Mutating a nanobody against nitrogen regulatory protein P-II

The target is nitrogen regulatory protein P-II: MKKVEAIIRKSKFDDVKKALHAIDVNFFSYWDVTGVGNEKQGHVYRGISYSTSDIQRRLISIVISDEFLDLTVNAILEAAGTGNVGDGKIFVSEIQEAYRIRTRENGKAGIN

The starting nanobody, numbered sequentially along its chain: QVQLVESGGGLVQTGGSLRLSCAASGRTSWITYIGWFRQAPGKEREFVSSIKLVLGRTFYANSVKGRFTISRDNAKNTVYLQMNSLKAEDTAVYYCAATTRASTDYDNEELFQYWGQGTQVTVSS

This is the structural model for those sequences.
């Protein structure tokens, strides 16, 4: 099992959801995050230069079986990308085990 | 890149059967659909059948439903089209096609990015 974590533009979330549903990836969680971008403009506050261009982003967290990994990553890349700085990142990690709380089913049955 | 190679075309009598094969190579784990389209002389290419690879859901044009069966062998990265009860109207060049796009448009030719060279199927009376 793999966990896919994607930090994407909030404006692309609906497109990413549609792409994920189109490959039968229907169960995931998301929450809002603030990202620090690469191309910052300087501001001065209390004598310290800082950027006020913090960018609201959305993190999507998906646990899938291994056969879904490439499809899931490609679906997110295609739906979320603009080609511009700040498109976000995808992280892939191993998940040893998953359980459905209601039924105590584990493995593939535990992730849906 | 995905490469597709069709095989199994030929000449068959009405009521007969053929099985087409489509061998996929390259980045096959990125494929969302593999399907079959056909083109009779002087006609536009039309959808025949497709399979959504992740869960194996199958789709058919109305003209072939109940006669044709699409299936796959994941171990060989091969998709098959079993064609039964063949009719003269099934005579065409059959193309295997694939896409990596995430879409629900299982029969839309424009979705499909990768195409084989085609295999001739001829149904004679």
């Amino acid at each position: 099992m793999k966990k896919v974590e994607a930090i994407i533009r909030k404006s692309k979330f609906d497109d990413v959801k549609k792409a994920l549903h189109a490959i039968d990836v229907n169960f995931f969680s998301y929450w809002d995050v603030t990202g620090v971008g690469n191309e910052k403009q300087g501001h001065v506050y209390r004598g310290i230069s800082y950027s006020t261009s913090d960018i609201q982003r959305r993190l999507i967290s998906i646990v899938i079986s291994d056969e879904f990994l490439d499809l899931t990553v490609n679906a997110i890349l295609e739906a979320a990308g603009t080609g511009n700085v700040g498109d976000g990142k995808i992280f892939v990690s191993e998940i040893q085990e998953a359980y459905r709380i209601r039924t105590r089913e584990n493995g593939k049955a535990g992730i849906n | 890149q995905v490469q597709l190679v069709e095989s199994g075309g030929g000449l068959v009598q009405t009521g007969g059967s053929l099985r087409l094969s489509c061998a996929a190579s390259g980045r096959t784990s990125w494929i969302t659909y593999i399907g079959w389209f056909r083109q009779a002389p002087g006609k536009e290419r039309e959808f025949v059948s497709s399979i959504k690879l992740v869960l194996g859901r199958t789709f058919y044009a109305n003209s072939v439903k109940g006669r044709f069966t699409i299936s796959r062998d994941n171990a060989k990265n091969t998709v098959y089209l079993q064609m039964n009860s063949l009719k003269a109207e099934d005579t065409a060049v059959y193309y295997c096609a694939a896409t990596t796009r995430a879409s629900t448009d299982y029969d839309n030719e424009e979705l499909f990015q990768y195409w084989g060279q085609g295999t001739q199927v001829t149904v004679s009376s």

All structures and mutation effects here come from computation, not from experiment.

The first design, Thr32→Ile/Lys52→Tyr on the nanobody, is a predicted loss against the starting sequence, our initial reference. Lys52 forms a salt bridge with the target's Asp24 and a hydrogen bond to its Ala22 backbone, while Thr32 only grazes target Ile23 and Leu71. Tyrosine cannot supply lysine's charge, but the variant has no reliable modelled pose, and either mutation could be responsible.

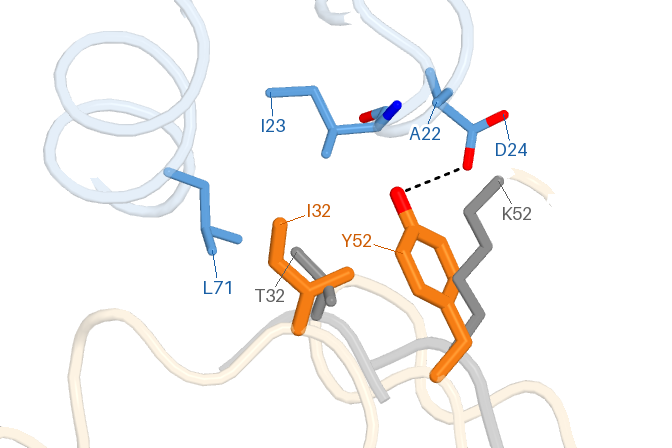
Thr32→Ile/Lys52→Tyr, with old side chains in gray, new ones in orange, and target Ala22, Ile23, Asp24 and Leu71 in blue. Each close-up shows one of several predicted models, with close polar atoms joined by dashes; a bond that most other predictions lack is treated as absent in the text.

With Lys52→Thr alone, predicted affinity decreases. The variant cannot be placed with confidence, but short, uncharged threonine probably gives up lysine's links to target Asp24 and Ala22.

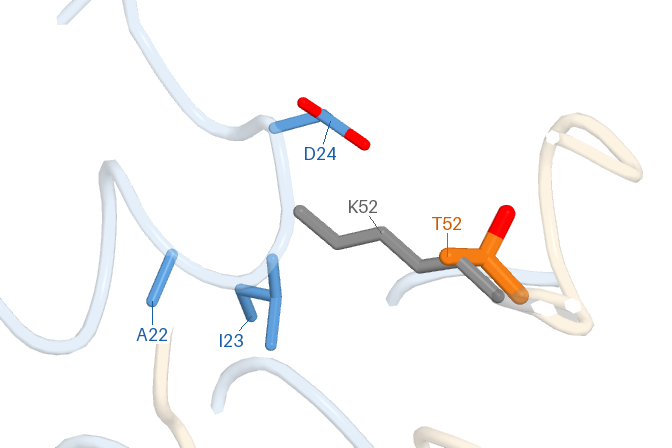
Lys52→Thr laid onto the reference pose, beside target Ala22, Ile23 and Asp24.

Trp30→Asn, in the CDR1 loop, is predicted to be deleterious. Tryptophan rests against Asp70 and Asn74 on a target helix. Where asparagine would sit is uncertain, though a small amide likely covers that surface less well than an aromatic ring.

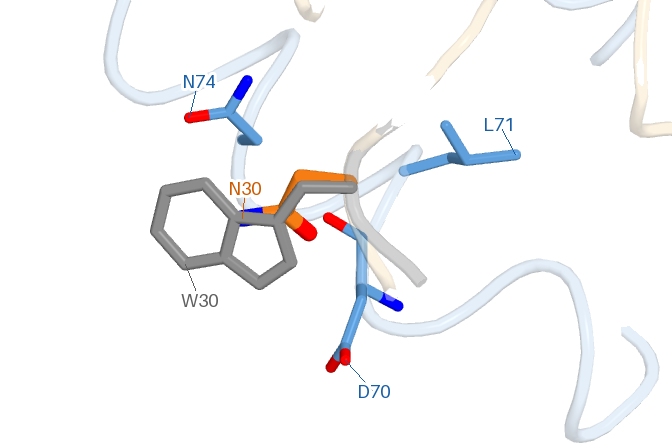
Trp30→Asn laid onto the reference pose, near target Asp70, Leu71 and Asn74.

In CDR2, Leu55→Arg brings a predicted loss. Leucine lies against the target's Asp24, so a positive charge might seem a natural partner. However, no dependable pose emerges to show such a pairing or to explain the result.

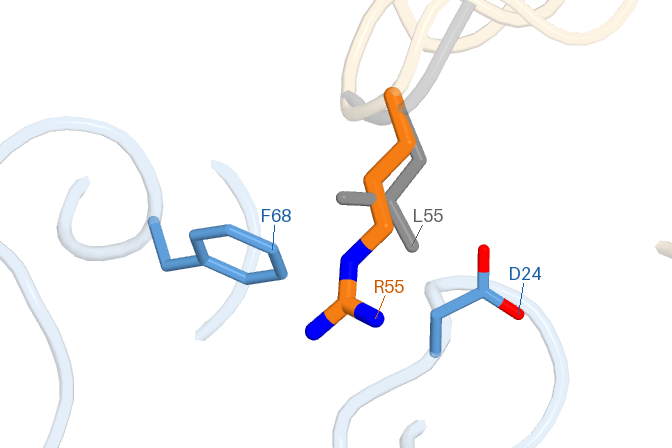
Leu55→Arg with target Asp24 and Phe68.

Trp30→Tyr gives a large predicted gain and becomes the reference. Tyrosine meets the same target residues as tryptophan, Asp70 and Asn74, so the contacts alone do not explain the difference. Taken with the asparagine result, it suggests that this stretch of helix suits an aromatic face and accommodates a single ring more comfortably than the larger indole.

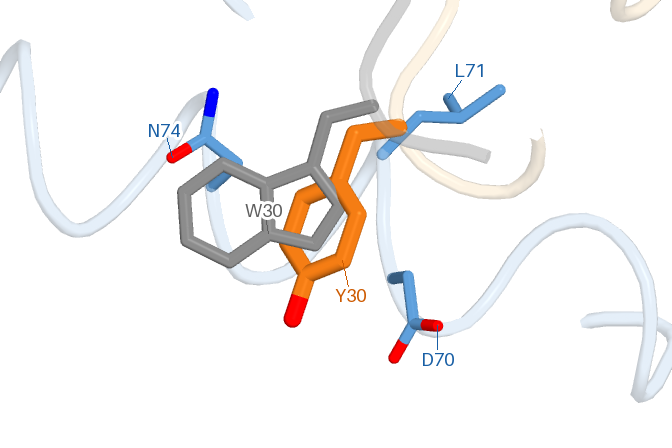
Trp30→Tyr with target Asp70, Leu71 and Asn74.

Predicted affinity increases with Leu53→Val/Val54→Pro, and both mutations join Tyr30 in the reference. Before the change, Val54 touches target Ile23, Asp24, Phe68 and Leu71, whereas proline settles against Glu67 and Phe68. Position 53 stays peripheral, brushing target Leu71 but no longer Phe68.

Elsewhere, binder Leu55 gains target Phe68, Thr32 shifts from target Ile23 to Leu71, and Ser29 loses a backbone hydrogen bond to that leucine. Proline may stiffen CDR2 in a useful shape, but the two mutations are not tested separately.

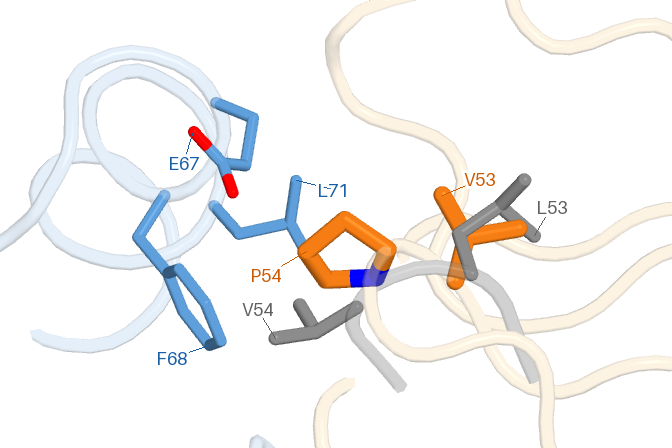
Leu53→Val/Val54→Pro with target Glu67, Phe68 and Leu71, the old binder laid onto the new pose.

Pro54→Glu/Thr104→Asn is predicted to be severely damaging. In the reference, Pro54 sits against target Glu67 and Phe68, and Thr104 in CDR3 against target Ala22. A new negative charge near Glu67 could be repelled, but the variant's placement is unclear and the asparagine may also contribute.

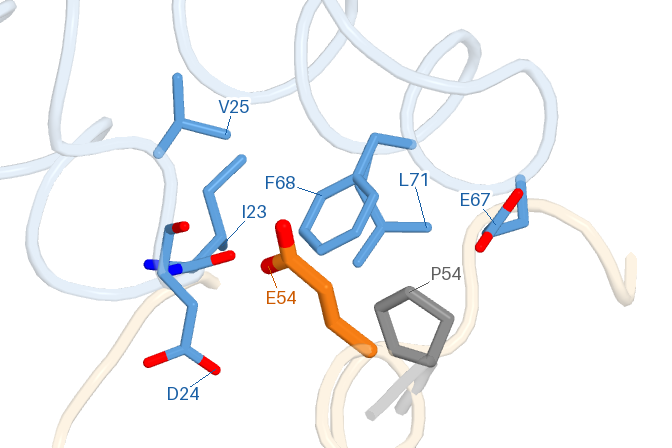
Pro54→Glu laid onto the reference pose, among target residues including Asp24, Glu67 and Phe68.

Ile31→Trp/Ser103→Leu produces a large predicted loss. The original residues make only glancing contact, Ile31 with target Leu71 and Ser103 with target Ala22. The bulkier replacements might disturb the binder's own loops, though without a trustworthy pose the cause remains open.

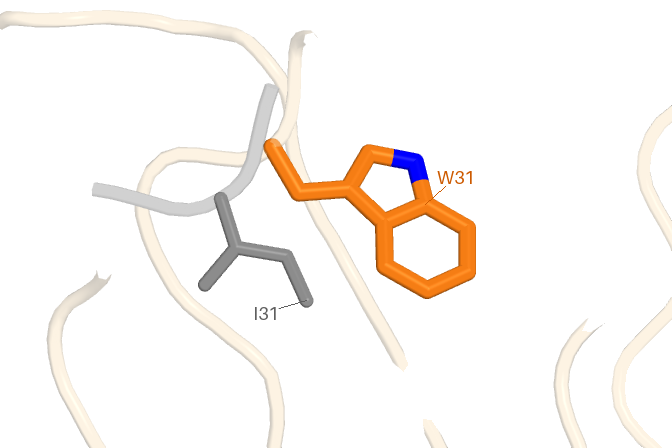
Ile31→Trp, with no target residue close enough to be drawn.

With Leu55→Phe, predicted affinity decreases sharply. Leucine spans the target's Asp24 and Phe68, while phenylalanine keeps only Phe68. A flat, rigid ring may fit this spot less well than a branched aliphatic chain, although the contact change is modest for so large an effect.

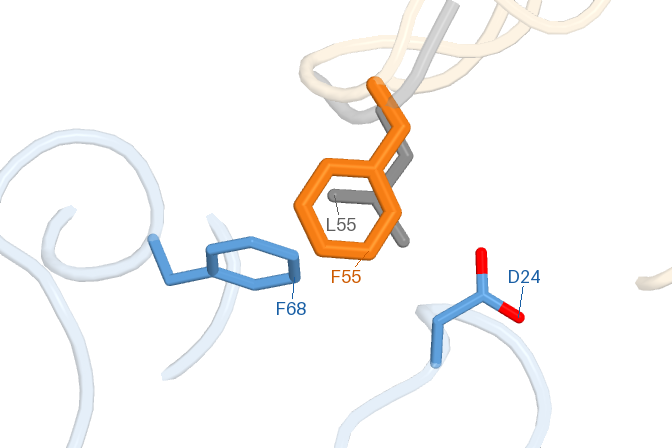
Leu55→Phe with target Asp24 and Phe68.

Pro54→Phe is predicted to be strongly deleterious. The ring leaves target Glu67, keeps Phe68 and reaches Asp24, Val25 and Ile64. Binder Ser29 regains its backbone hydrogen bond to target Leu71, and Thr32 and Lys52 meet target Ile23. In exchange, Thr32 comes away from target Leu71 and Leu55 from target Phe68. The new contacts apparently cannot make up for losing the arrangement seen with compact proline.

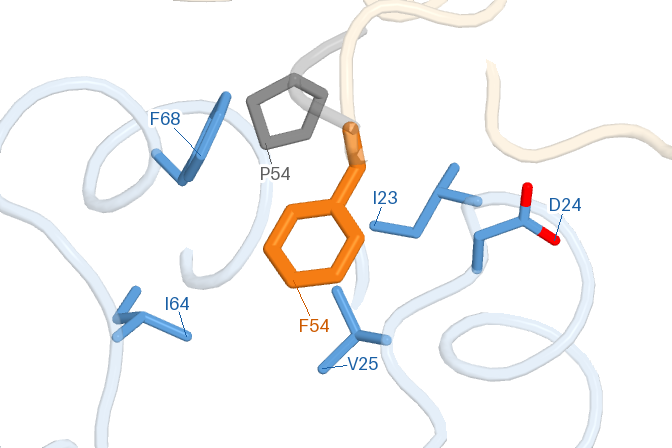
Pro54→Phe with target Ile23, Asp24, Val25, Ile64 and Phe68, the old binder laid onto the new pose.

Val53→Met is predicted to be beneficial and is carried into the reference. Like valine, methionine only skims target Leu71, and binder Leu55 loses its contact with target Asp24. Neither observation accounts for the gain, which might arise within the binder's own loop.

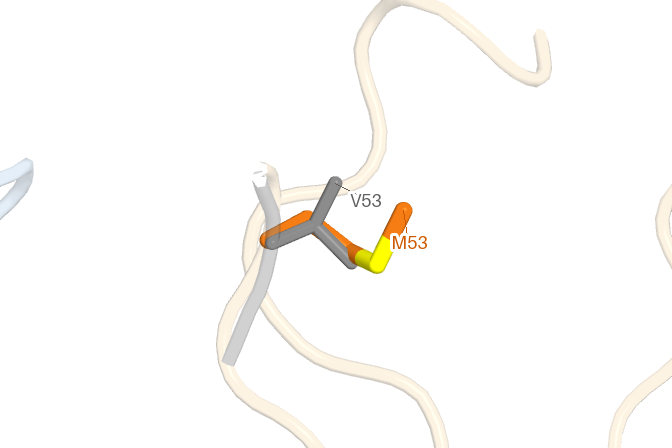
Val53→Met, with no target residue near enough to appear.

Ser103→Tyr results in a predicted loss. Where serine hardly reaches target Ala22, tyrosine hydrogen-bonds to the backbone of target Asp15 and Ala19 and leans on Lys18 and Ala19. Binder Ala102 adds a backbone hydrogen bond to target Glu78, and Pro54 picks up target Leu71. However, Thr104 parts from target Ala22, suggesting that making room for the ring costs CDR3 more than the new bonds return.

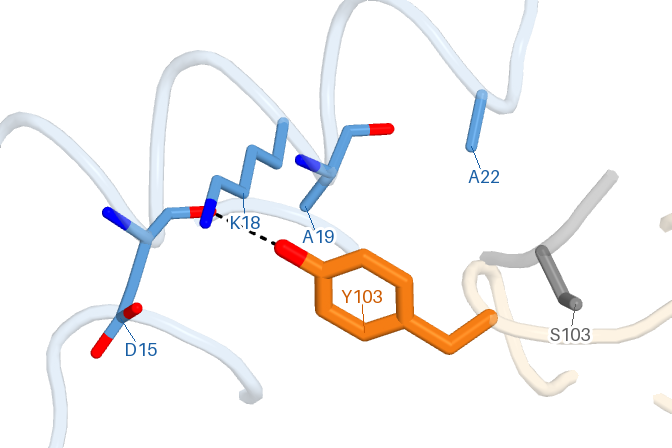
Ser103→Tyr with target Asp15, Lys18, Ala19 and Ala22.

Ala102→Tyr is predicted to be highly damaging. Alanine's methyl group sits against target Ala19, and tyrosine extends that contact to Ile23 and Ala75, while binder Pro54 gains target Leu71. Yet Thr100 loses its backbone hydrogen bond to target Asn74, and Thr104 leaves target Ala22. The larger side chain probably props CDR3 away from the helices.

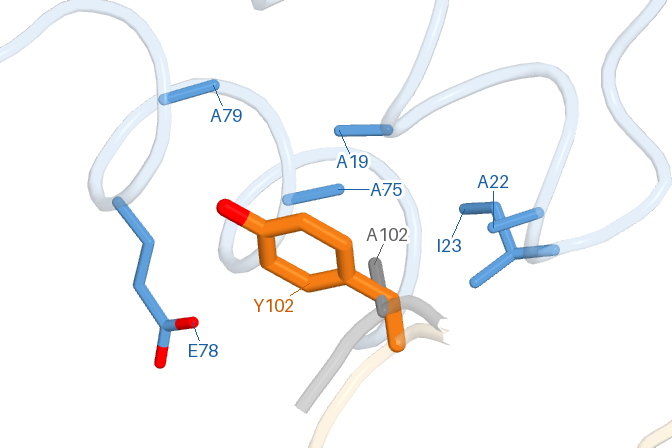
Ala102→Tyr among target residues including Ala19, Ala22, Ile23 and Ala75.

Thr100→Ser is predicted to be neutral, and the reference keeps threonine. Both residues hydrogen-bond to target Asn74 through their backbone, which is presumably why removing a side-chain methyl group matters so little.

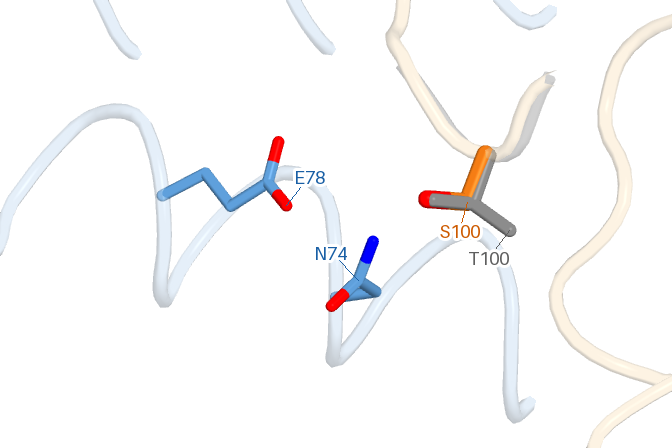
Thr100→Ser with target Asn74 and Glu78.

For Ser29→Arg/Thr104→Trp, predicted affinity decreases steeply. Arginine still touches target Asp70 but loses serine's hydrogen bond, and forms no salt bridge despite its charge. Tryptophan keeps target Ala22 and adds His21. Target Leu71 trades binder Thr32 for Pro54, and Thr100 loses its bond to target Asn74. Either enlarged side chain could be unsettling the fit.

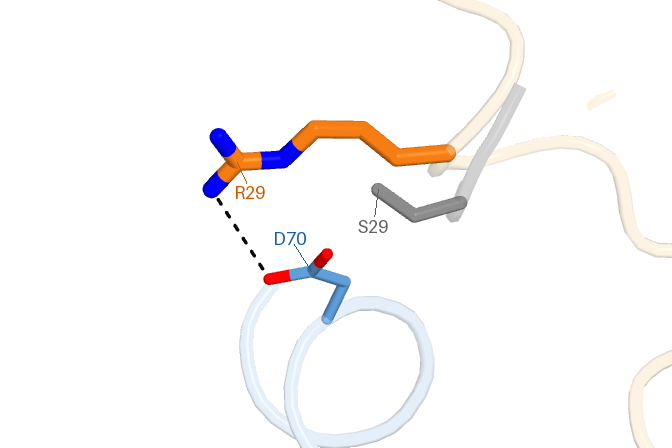
Ser29→Arg with target Asp70.

Ser29→Tyr leads to a large predicted loss. Tyrosine lies against target Asp70 without serine's hydrogen bond, and target Leu71 again swaps binder Thr32 for Pro54. As with arginine, the likely problem is that a long side chain cannot place its polar group where serine's hydroxyl sits.

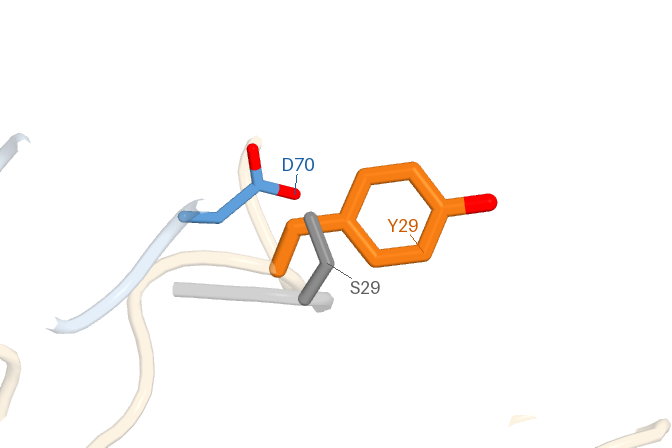
Ser29→Tyr with target Asp70.

The best design overall carries Trp30→Tyr/Leu53→Met/Val54→Pro, with a large predicted gain over the start and a confidently modelled interface: QVQLVESGGGLVQTGGSLRLSCAASGRTSYITYIGWFRQAPGKEREFVSSIKMPLGRTFYANSVKGRFTISRDNAKNTVYLQMNSLKAEDTAVYYCAATTRASTDYDNEELFQYWGQGTQVTVSS

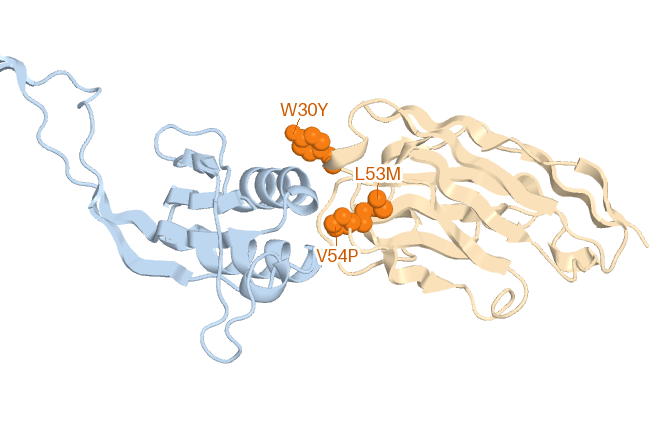
The whole final complex, with the target in pale blue, the binder in pale orange and the side chains that differ from the start as orange spheres.

Against this target, the predictions favor a close fit to a mostly helical surface. In CDR1, that means a small hydrogen-bonding serine at 29 for target Asp70, tyrosine at 30 across Asp70 and Asn74, and Thr32 resting on target Leu71. In CDR2, they favor a positive lysine at 52 for target Asp24 and the Ala22 backbone, with compact proline at 54 and aliphatic leucine at 55 against target Phe68. Methionine is preferred to valine at 53 despite making little contact. CDR3 fares best with small residues at 102 to 104, near target Ala19 and Ala22, and with threonine or serine at 100 preserving the backbone bond to target Asn74.

The changes to avoid are removing the charge at 52 or the ring at 30, putting arginine or phenylalanine at 55, and adding bulk at 29, 54, 102 or 103. Large rings at those last positions often touch more of the target, but they displace existing contacts and predicted affinity falls.